# Substitutions in a minibinder against a JAB domain-containing protein

The target is a JAB domain-containing protein from Sulfolobaceae.

Target sequence: MDNLKEKCGIICNNTFYELKNISRTEYEFICDPSDFYTTVKGKCSDDIQAIVHTHEESCEPSYKDIMSMKIWNIPWIIISKKCIKSILYLNGSILELDIHSLLSQELYHSLMKLLQ

Starting binder: MSTRERLVESGEKFVDEIEGLSPEDKEALKKAGKEAVMASPEEKAEKVGELAKVGAELVRKYPSPQVKRFVKLFVAVIKGNVAQLSN

Predicted starting complex, target first:
């Protein structure tokens, strides 16, 4: 019996850093901004490579996710128990990226372990 | 503390820590960020637009790559979180 909140994180330096989801409901997705700022300043020597978050079953972005992708226009990775997708908002469209071109094998396996 | 209050507080701390940004510009950026976070659904687009404008002006004003990077980060984090907030 799992009380599932969506998890989130960022990838920089080819490393995944999990951030706390501080939403007050299971239907909101808010990565702790303090964790976000601290992690970027302390751990990321280069730009953020991707935003990561989890869904229970689907790897399709929500409407709110799409609005965030328009603003934070870098690859997003959505992980669920059934799938993993990398997605980019480009020129008014949602494009699915080749996840194995985006991630090293080790990073890919590390992300898959988040959900076991 | 509410989710919006946490967004404002963490953002203000981050902006205050941006070395090289003048106190006047820090206050302008923090104000624009807070207004975007606290905006009503009717005001959201306007206040997010004002934040983006302030951010763009500061990015053009400061030659420091580090100042540009952190101003852009602040704007992106606020806008992304505002897009996720409940109406």
């Amino acid at each position: 019996m799992d009380n599932l909140k969506e998890k989130c994180g960022i990838i920089c330096n080819n490393t995944f850093y999990e951030l706390k989801n501080i939403s007050r409901t299971e239907y909101e997705f808010i990565c702790d901004p303090s964790d976000f700022y601290t992690t970027v300043k302390g751990k990321c020597s280069d730009d953020i490579q991707a935003i990561v978050h989890t869904h229970e079953e689907s790897c399709e972005p929500s409407y709110k996710d799409i609005m965030s992708m328009k603003i934070w226009n870098i690859p997003w990775i959505i992980i669920s128990k059934k799938c993993i997708k990398s997605i980019l908002y480009l020129n008014g469209s949602i494009l699915e990226l080749d996840i194995h071109s985006l991630l090293s094998q080790e990073l890919y396996h590390s992300l898959m372990k988040l959900l076991q | 503390m509410s989710t919006r209050e946490r967004l404002v507080e963490s953002g203000e701390k981050f902006v205050d820590e941006i070395e090289g940004l003048s106190p006047e510009d820090k206050e302008a950026l923090k104000k624009a960020g807070k207004e975007a976070v606290m905006a009503s659904p009717e005001e959201k687009a306007e206040k997010v637009g004002e934040l983006a404008k302030v951010g763009a002006e500061l990015v053009r004003k400061y030659p420091s790559p580090q100042v540009k990077r952190f101003v852009k980060l602040f704007v992106a984090v606020i806008k992304g979180n505002v897009a996720q907030l409940s109406n």

All structures and binding outcomes described here are computed predictions, not measured results.

## A83→R

Q: A83, in the binder's fourth helix, rests against target M67. What does A83→R do?

A: The variant scores below the starting design, which remains the baseline. It cannot be placed reliably on the target, so its contacts are unknown. A long, charged arginine may fit badly beside the methionine.

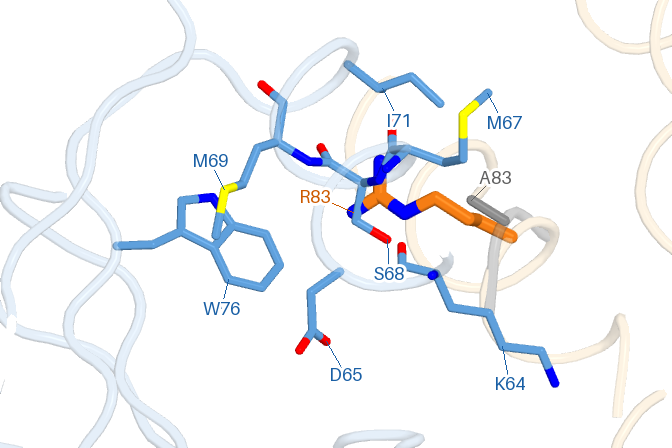
A83→R laid onto the baseline pose near target M67 and S68, with the old side chain gray, the new one orange and target residues blue. Throughout, dashed lines are the polar contacts of just the one model drawn; the text goes by what most predictions agree on, which may be fewer bonds.

## S10→W and Q84→I

Q: Binder S10, in the first helix, touches target P33, S34 and Y37. Binder Q84, in the fourth, contacts target F29 and hydrogen-bonds to K64, D65 and S68. How do S10→W and Q84→I fare together?

A: Predicted affinity falls sharply, and no dependable pose emerges. Tryptophan may crowd its site, and isoleucine cannot make glutamine's side-chain hydrogen bonds, but either substitution could be responsible.

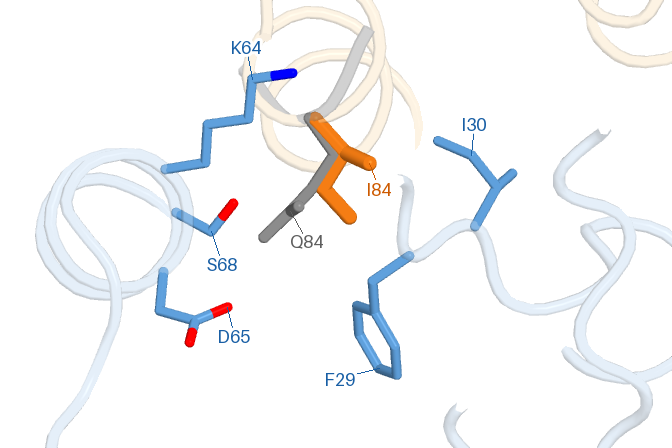
Q84→I laid onto the baseline pose among target F29, K64, D65 and S68.

## F70→D

Q: Binder F70, in the fourth helix, lies against target K41. What follows from F70→D?

A: This substitution is predicted to strengthen binding greatly, and it enters the baseline. Aspartate keeps the contact with target K41 and adds a salt bridge to it. Binder E17 gives up its own bridge to that lysine, and binder Q84 loses a hydrogen bond to the target K64 backbone. A carboxylate probably suits the positively charged lysine much better than an aromatic ring does.

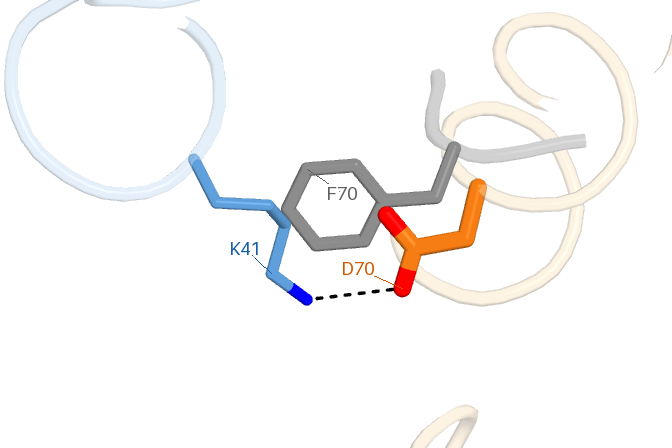
F70→D beside target K41.

## S10→Y

Q: Binder S10 sits against target P33, S34 and Y37. What happens with S10→Y alone?

A: The variant is a much poorer predicted binder. Tyrosine still meets target S34 and Y37 but loses P33, and the pose shifts, separating binder T3 and R6 from target I30 and I22. The ring seems too large for a spot where the first helix runs close to the target.

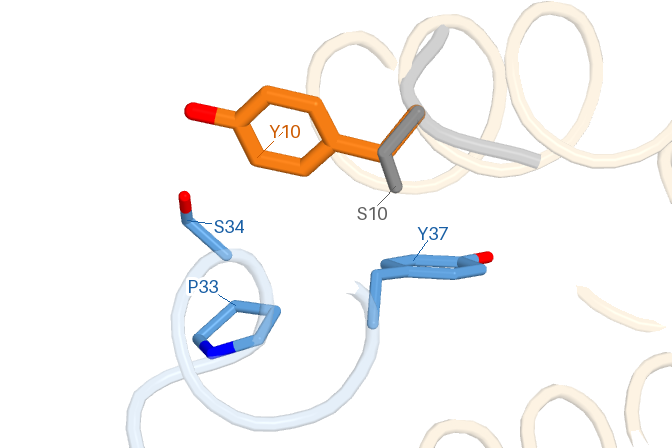
S10→Y near target P33, S34 and Y37, with the old binder laid onto the new pose.

## L73→W and S86→Q

Q: Binder L73, in the fourth helix, contacts target F36, Y37 and V40, while binder S86, in the end loop, grazes target K64. How does L73→W with S86→Q compare?

A: The calculation disfavors the pair. Tryptophan keeps target F36 but trades Y37 and V40 for I48 and a hydrogen bond to D47. Glutamine only brushes target E28, and binder G80 loses its backbone hydrogen bond to target S68. The larger ring may unseat the helix, though its effect is not isolated.

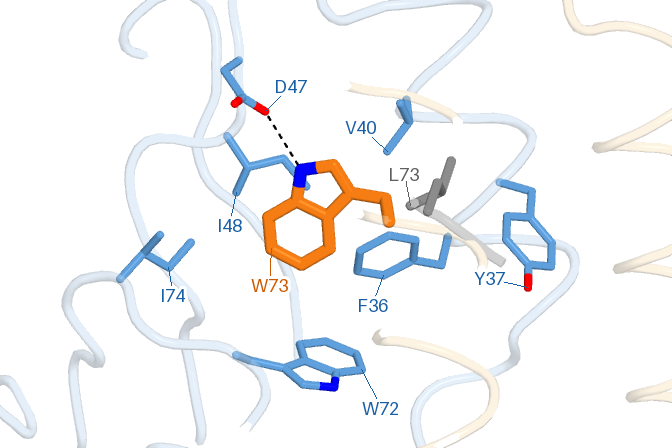
L73→W among target F36, Y37, V40, D47 and I48.

## N81→V

Q: Binder N81, late in the fourth helix, touches target I30. What is the effect of N81→V?

A: It scores far below the baseline. The binder moves, valine meets target Y37 instead, and the first helix loses contacts with target I22, I30 and P33. Asparagine's shape or polarity may help seat the binder in a way that branched, nonpolar valine cannot.

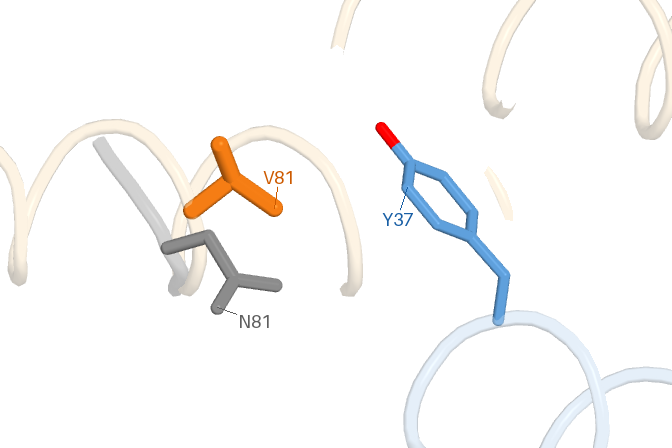
N81→V near target Y37, with the old binder laid onto the new pose.

## L85→N

Q: Binder L85, in the end loop, also leans on target I30. How does L85→N fare?

A: Predicted affinity falls. Asparagine finds no lasting partner, and binder T3 also loses target I30, although some contacts form elsewhere. A polar amide is probably a poor substitute for leucine against this hydrophobic side chain.

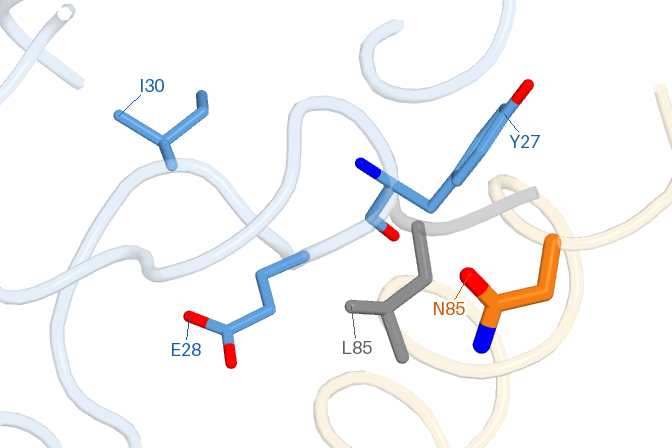
L85→N near target Y27, E28 and I30.

## R69→F and N81→Y

Q: In the binder's fourth helix, R69 hydrogen-bonds to the backbone of target V40, and N81 contacts target I30. What do R69→F and N81→Y do together?

A: They are predicted to weaken binding. Phenylalanine touches target V40 without the hydrogen bond. Tyrosine spreads over target I30, C31 and P33 and bonds to the C31 backbone, but binder Q84 loses its packing against target K64 and its bond to D65. The losses may outweigh the gains, with neither substitution clearly to blame.

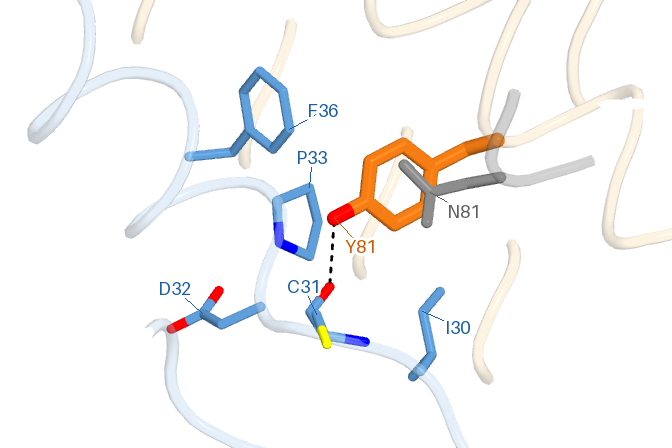
N81→Y beside target I30, C31 and P33.

## A76→E

Q: Binder A76, midway along the fourth helix, faces target W72. What comes of A76→E?

A: The result is a poorer predicted binder. Glutamate still touches target W72, but neighboring binder V77 no longer does. A negative charge may be unwelcome beside the electron-rich indole ring.

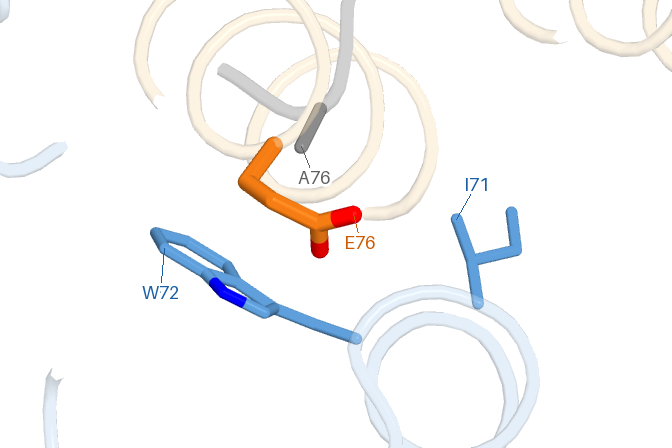
A76→E next to target I71 and W72.

## F14→Y

Q: Binder F14, in the first helix, lies against target Y37 and K41. How does F14→Y compare?

A: It scores about level with the baseline, so phenylalanine stays. Tyrosine keeps the same partners, and binder M1 gains a backbone hydrogen bond to target R24. The added hydroxyl appears tolerated but contributes little.

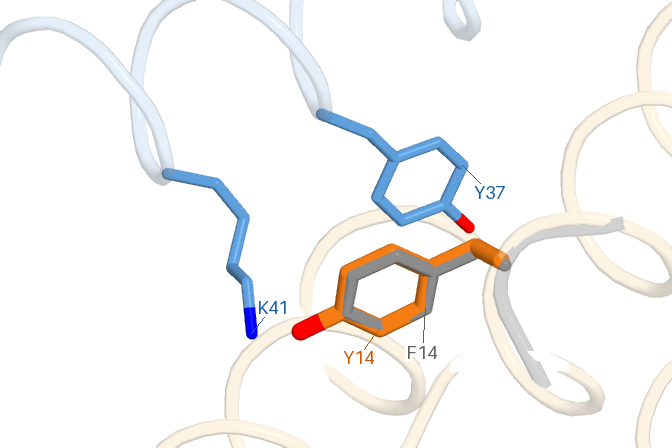
F14→Y against target Y37 and K41.

## E17→M

Q: Binder E17, in the first helix, has no stable target contact in the current baseline. What does E17→M do?

A: Predicted affinity rises, and the substitution is carried forward. Methionine settles against target S34, Y37 and T38. Binder T3 and R6 gain contacts around target S23 and R24, while some others lapse, including that of binder L73 with target Y37. A flexible, nonpolar chain probably covers surface that glutamate leaves unused.

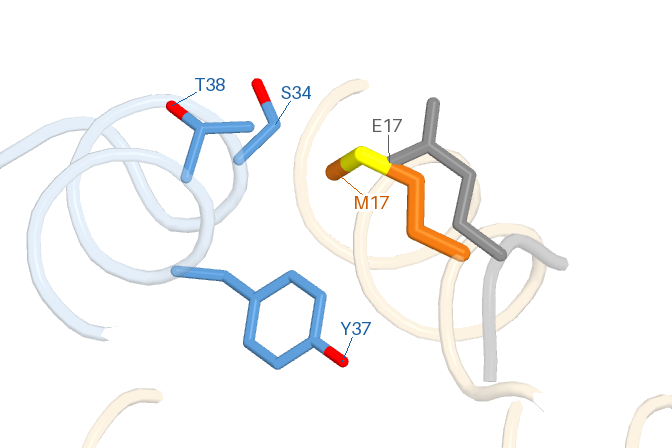
E17→M near target S34, Y37 and T38, with the old binder laid onto the new pose.

## Q84→N

Q: Binder Q84 touches target F29 and K64 and hydrogen-bonds to D65, S68 and the K64 backbone. What happens when Q84→N shortens it?

A: The variant scores below the baseline. The residue still bonds to target S68 and K64 and adds a bond to the F29 backbone, but loses D65 and the packing against F29 and K64. Glutamine's extra reach seems to matter.

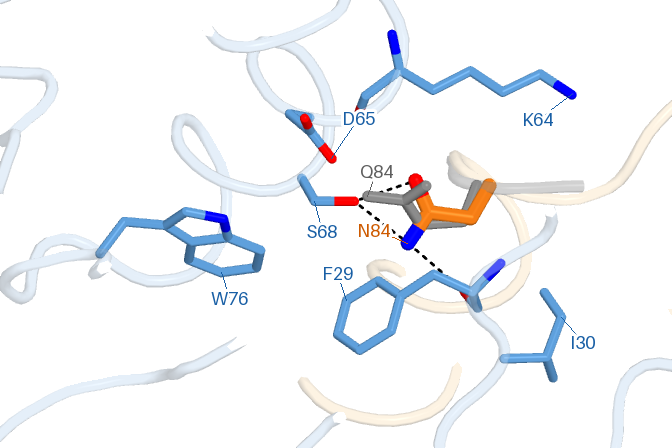
Q84→N among target F29, K64, D65 and S68.

## N81→S and Q84→A

Q: Binder N81 now touches target I30 and hydrogen-bonds to the C31 backbone, while binder Q84 engages target F29, K64, D65 and S68. How do N81→S and Q84→A fare?

A: This pair is disfavored by the calculation. Both new side chains merely skim the target, their hydrogen bonds are gone, and binder T3 and L7 lose target I30. Serine and alanine are probably too short, though their effects cannot be separated.

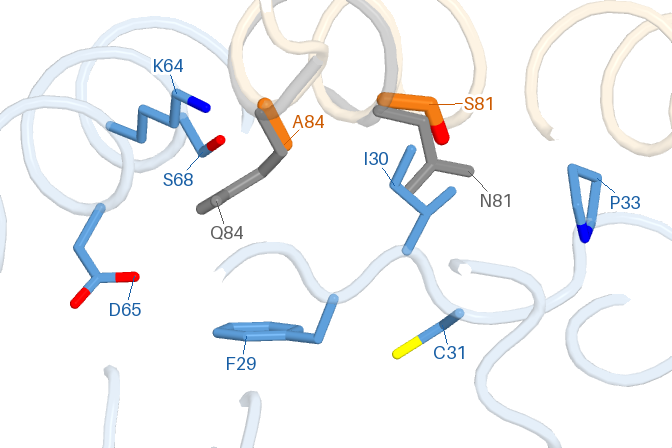
N81→S and Q84→A near target I30, C31, K64, D65 and S68.

## S10→V and L73→F

Q: Binder S10 now hydrogen-bonds to target D32 and S34 and touches P33. Binder L73 meets target F36, V40 and W72. What follows from S10→V with L73→F?

A: Predicted affinity falls steeply, and the modelled placement is too uncertain to assign contacts. Valine lacks serine's hydroxyl and phenylalanine is bulkier than leucine, so lost hydrogen bonds, crowding or both could be the cause.

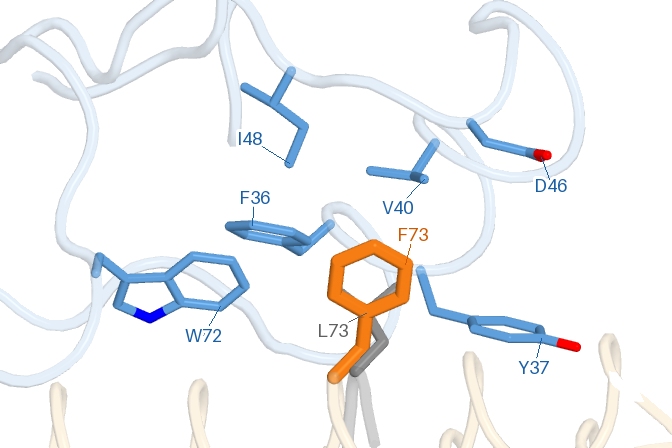
L73→F near target F36, V40 and W72.

## S86→E

Q: In the end loop, binder S86 hydrogen-bonds to target E28 and K64. What is the effect of S86→E?

A: Predicted affinity is essentially unchanged, and serine is retained. Glutamate keeps the backbone bond to target E28 and forms a salt bridge with K64, but also brings its negative charge close to E28. Attraction and repulsion may cancel.

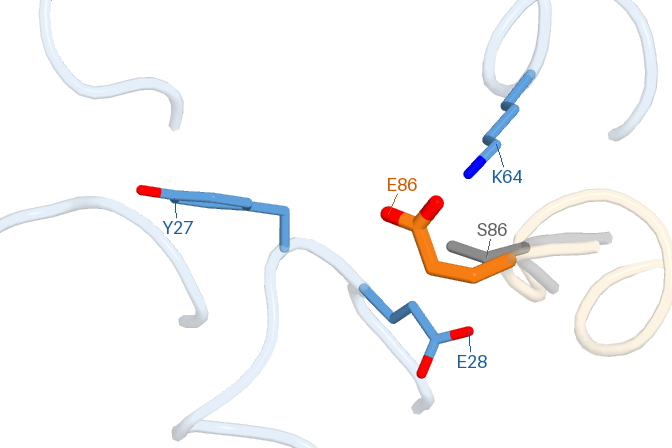
S86→E beside target E28 and K64.

## A76→K and K79→A

Q: In the binder's fourth helix, A76 touches target W72 and K79 touches target I71. What happens when A76→K and K79→A swap them?

A: The variant is a better predicted binder and becomes the baseline. Lysine now spans target I71 and W72, and alanine keeps the I71 contact, though binder Q84 loses its bond to the target K64 backbone. Lysine's long chain and positive charge may suit the indole, consistent with the result for glutamate here, but neither substitution is tested alone.

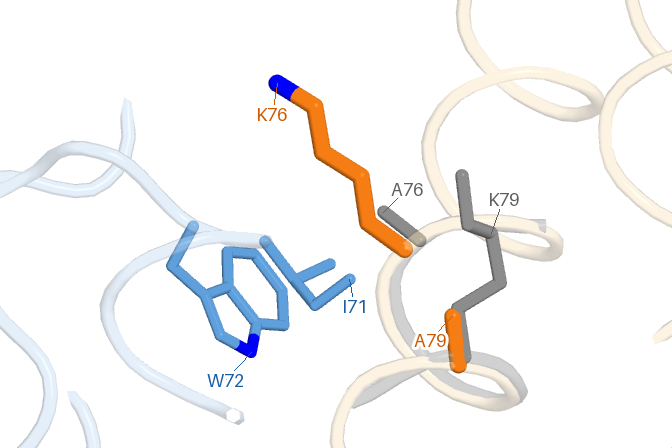
A76→K and K79→A against target I71 and W72.

## S86→E with K76 and A79 in place

Q: Binder S86 still hydrogen-bonds to target E28 and K64, and also lies against E28. How does S86→E fare on this baseline?

A: The calculation again shows no clear preference, so serine stays. The salt bridge with target K64 forms once more, and binder R6 gains a bond to the target I22 backbone. The bridge may simply compensate for serine's lost side-chain hydrogen bonds.

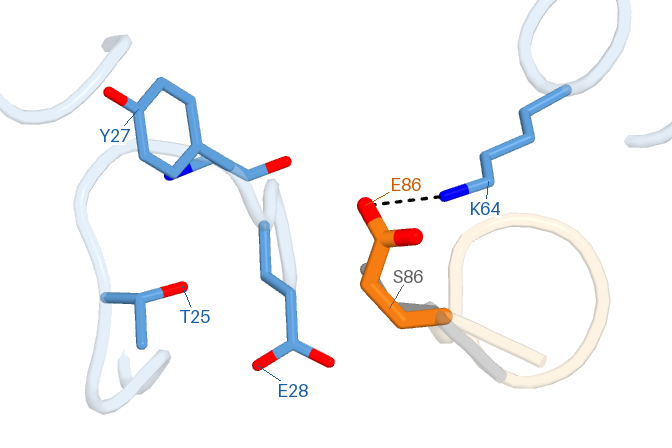
S86→E near target T25, Y27, E28 and K64.

## Q66→M

Q: Binder Q66, in the fourth helix, makes only glancing contact with target K41. What does Q66→M do?

A: It scores about the same as the baseline and is not kept. Methionine also just brushes target K41, suggesting that the position is too peripheral to matter much.

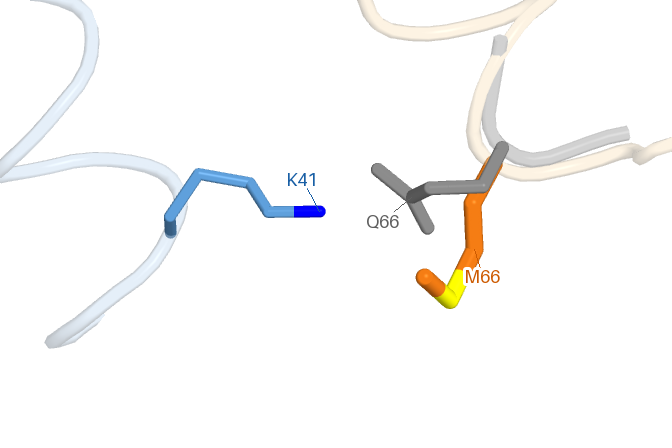
Q66→M near target K41.

## The best design and what the target favors

The best design carries E17→M, F70→D, A76→K and K79→A, and it scores far above the start, with a confidently modelled interface.

Final binder: MSTRERLVESGEKFVDMIEGLSPEDKEALKKAGKEAVMASPEEKAEKVGELAKVGAELVRKYPSPQVKRDVKLFVKVIAGNVAQLSN

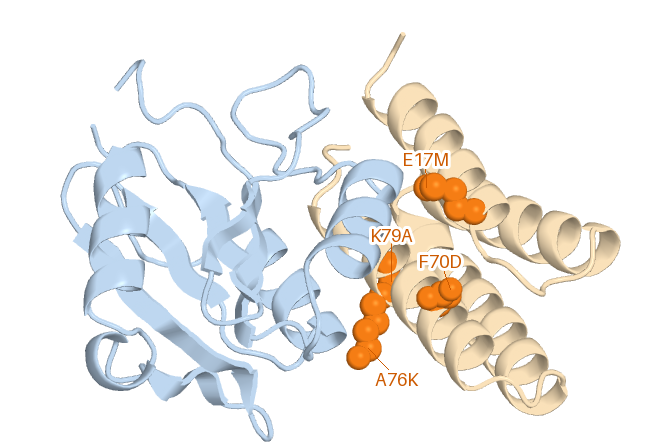
The final complex, with the target pale blue, the binder pale orange and the side chains that differ from the start as orange spheres.

The binder's first and fourth helices and end loop carry the interface. The predictions most strongly favor aspartate at binder position 70, opposite target K41. They also favor nonpolar side chains on the target's hydrophobic surfaces: binder M17 and an aromatic residue at 14 against target Y37, and binder L85 against target I30. Around target I71 and W72, they prefer lysine at binder position 76 together with alanine at 79.

At the hydrogen-bonding sites, size appears as important as polarity. The calculations favor small binder S10 beside target D32 and S34, binder N81 at the target C31 backbone, and binder Q84 reaching target D65 and S68.

They argue against bulk at binder position 10, an acid at 76, valine at 81, arginine at 83, a shorter chain at 84 and asparagine at 85. Aromatic replacements for binder L73 are also disfavored, though only tested in pairs. The single substitutions at binder positions 14, 66 and 86 make little predicted difference.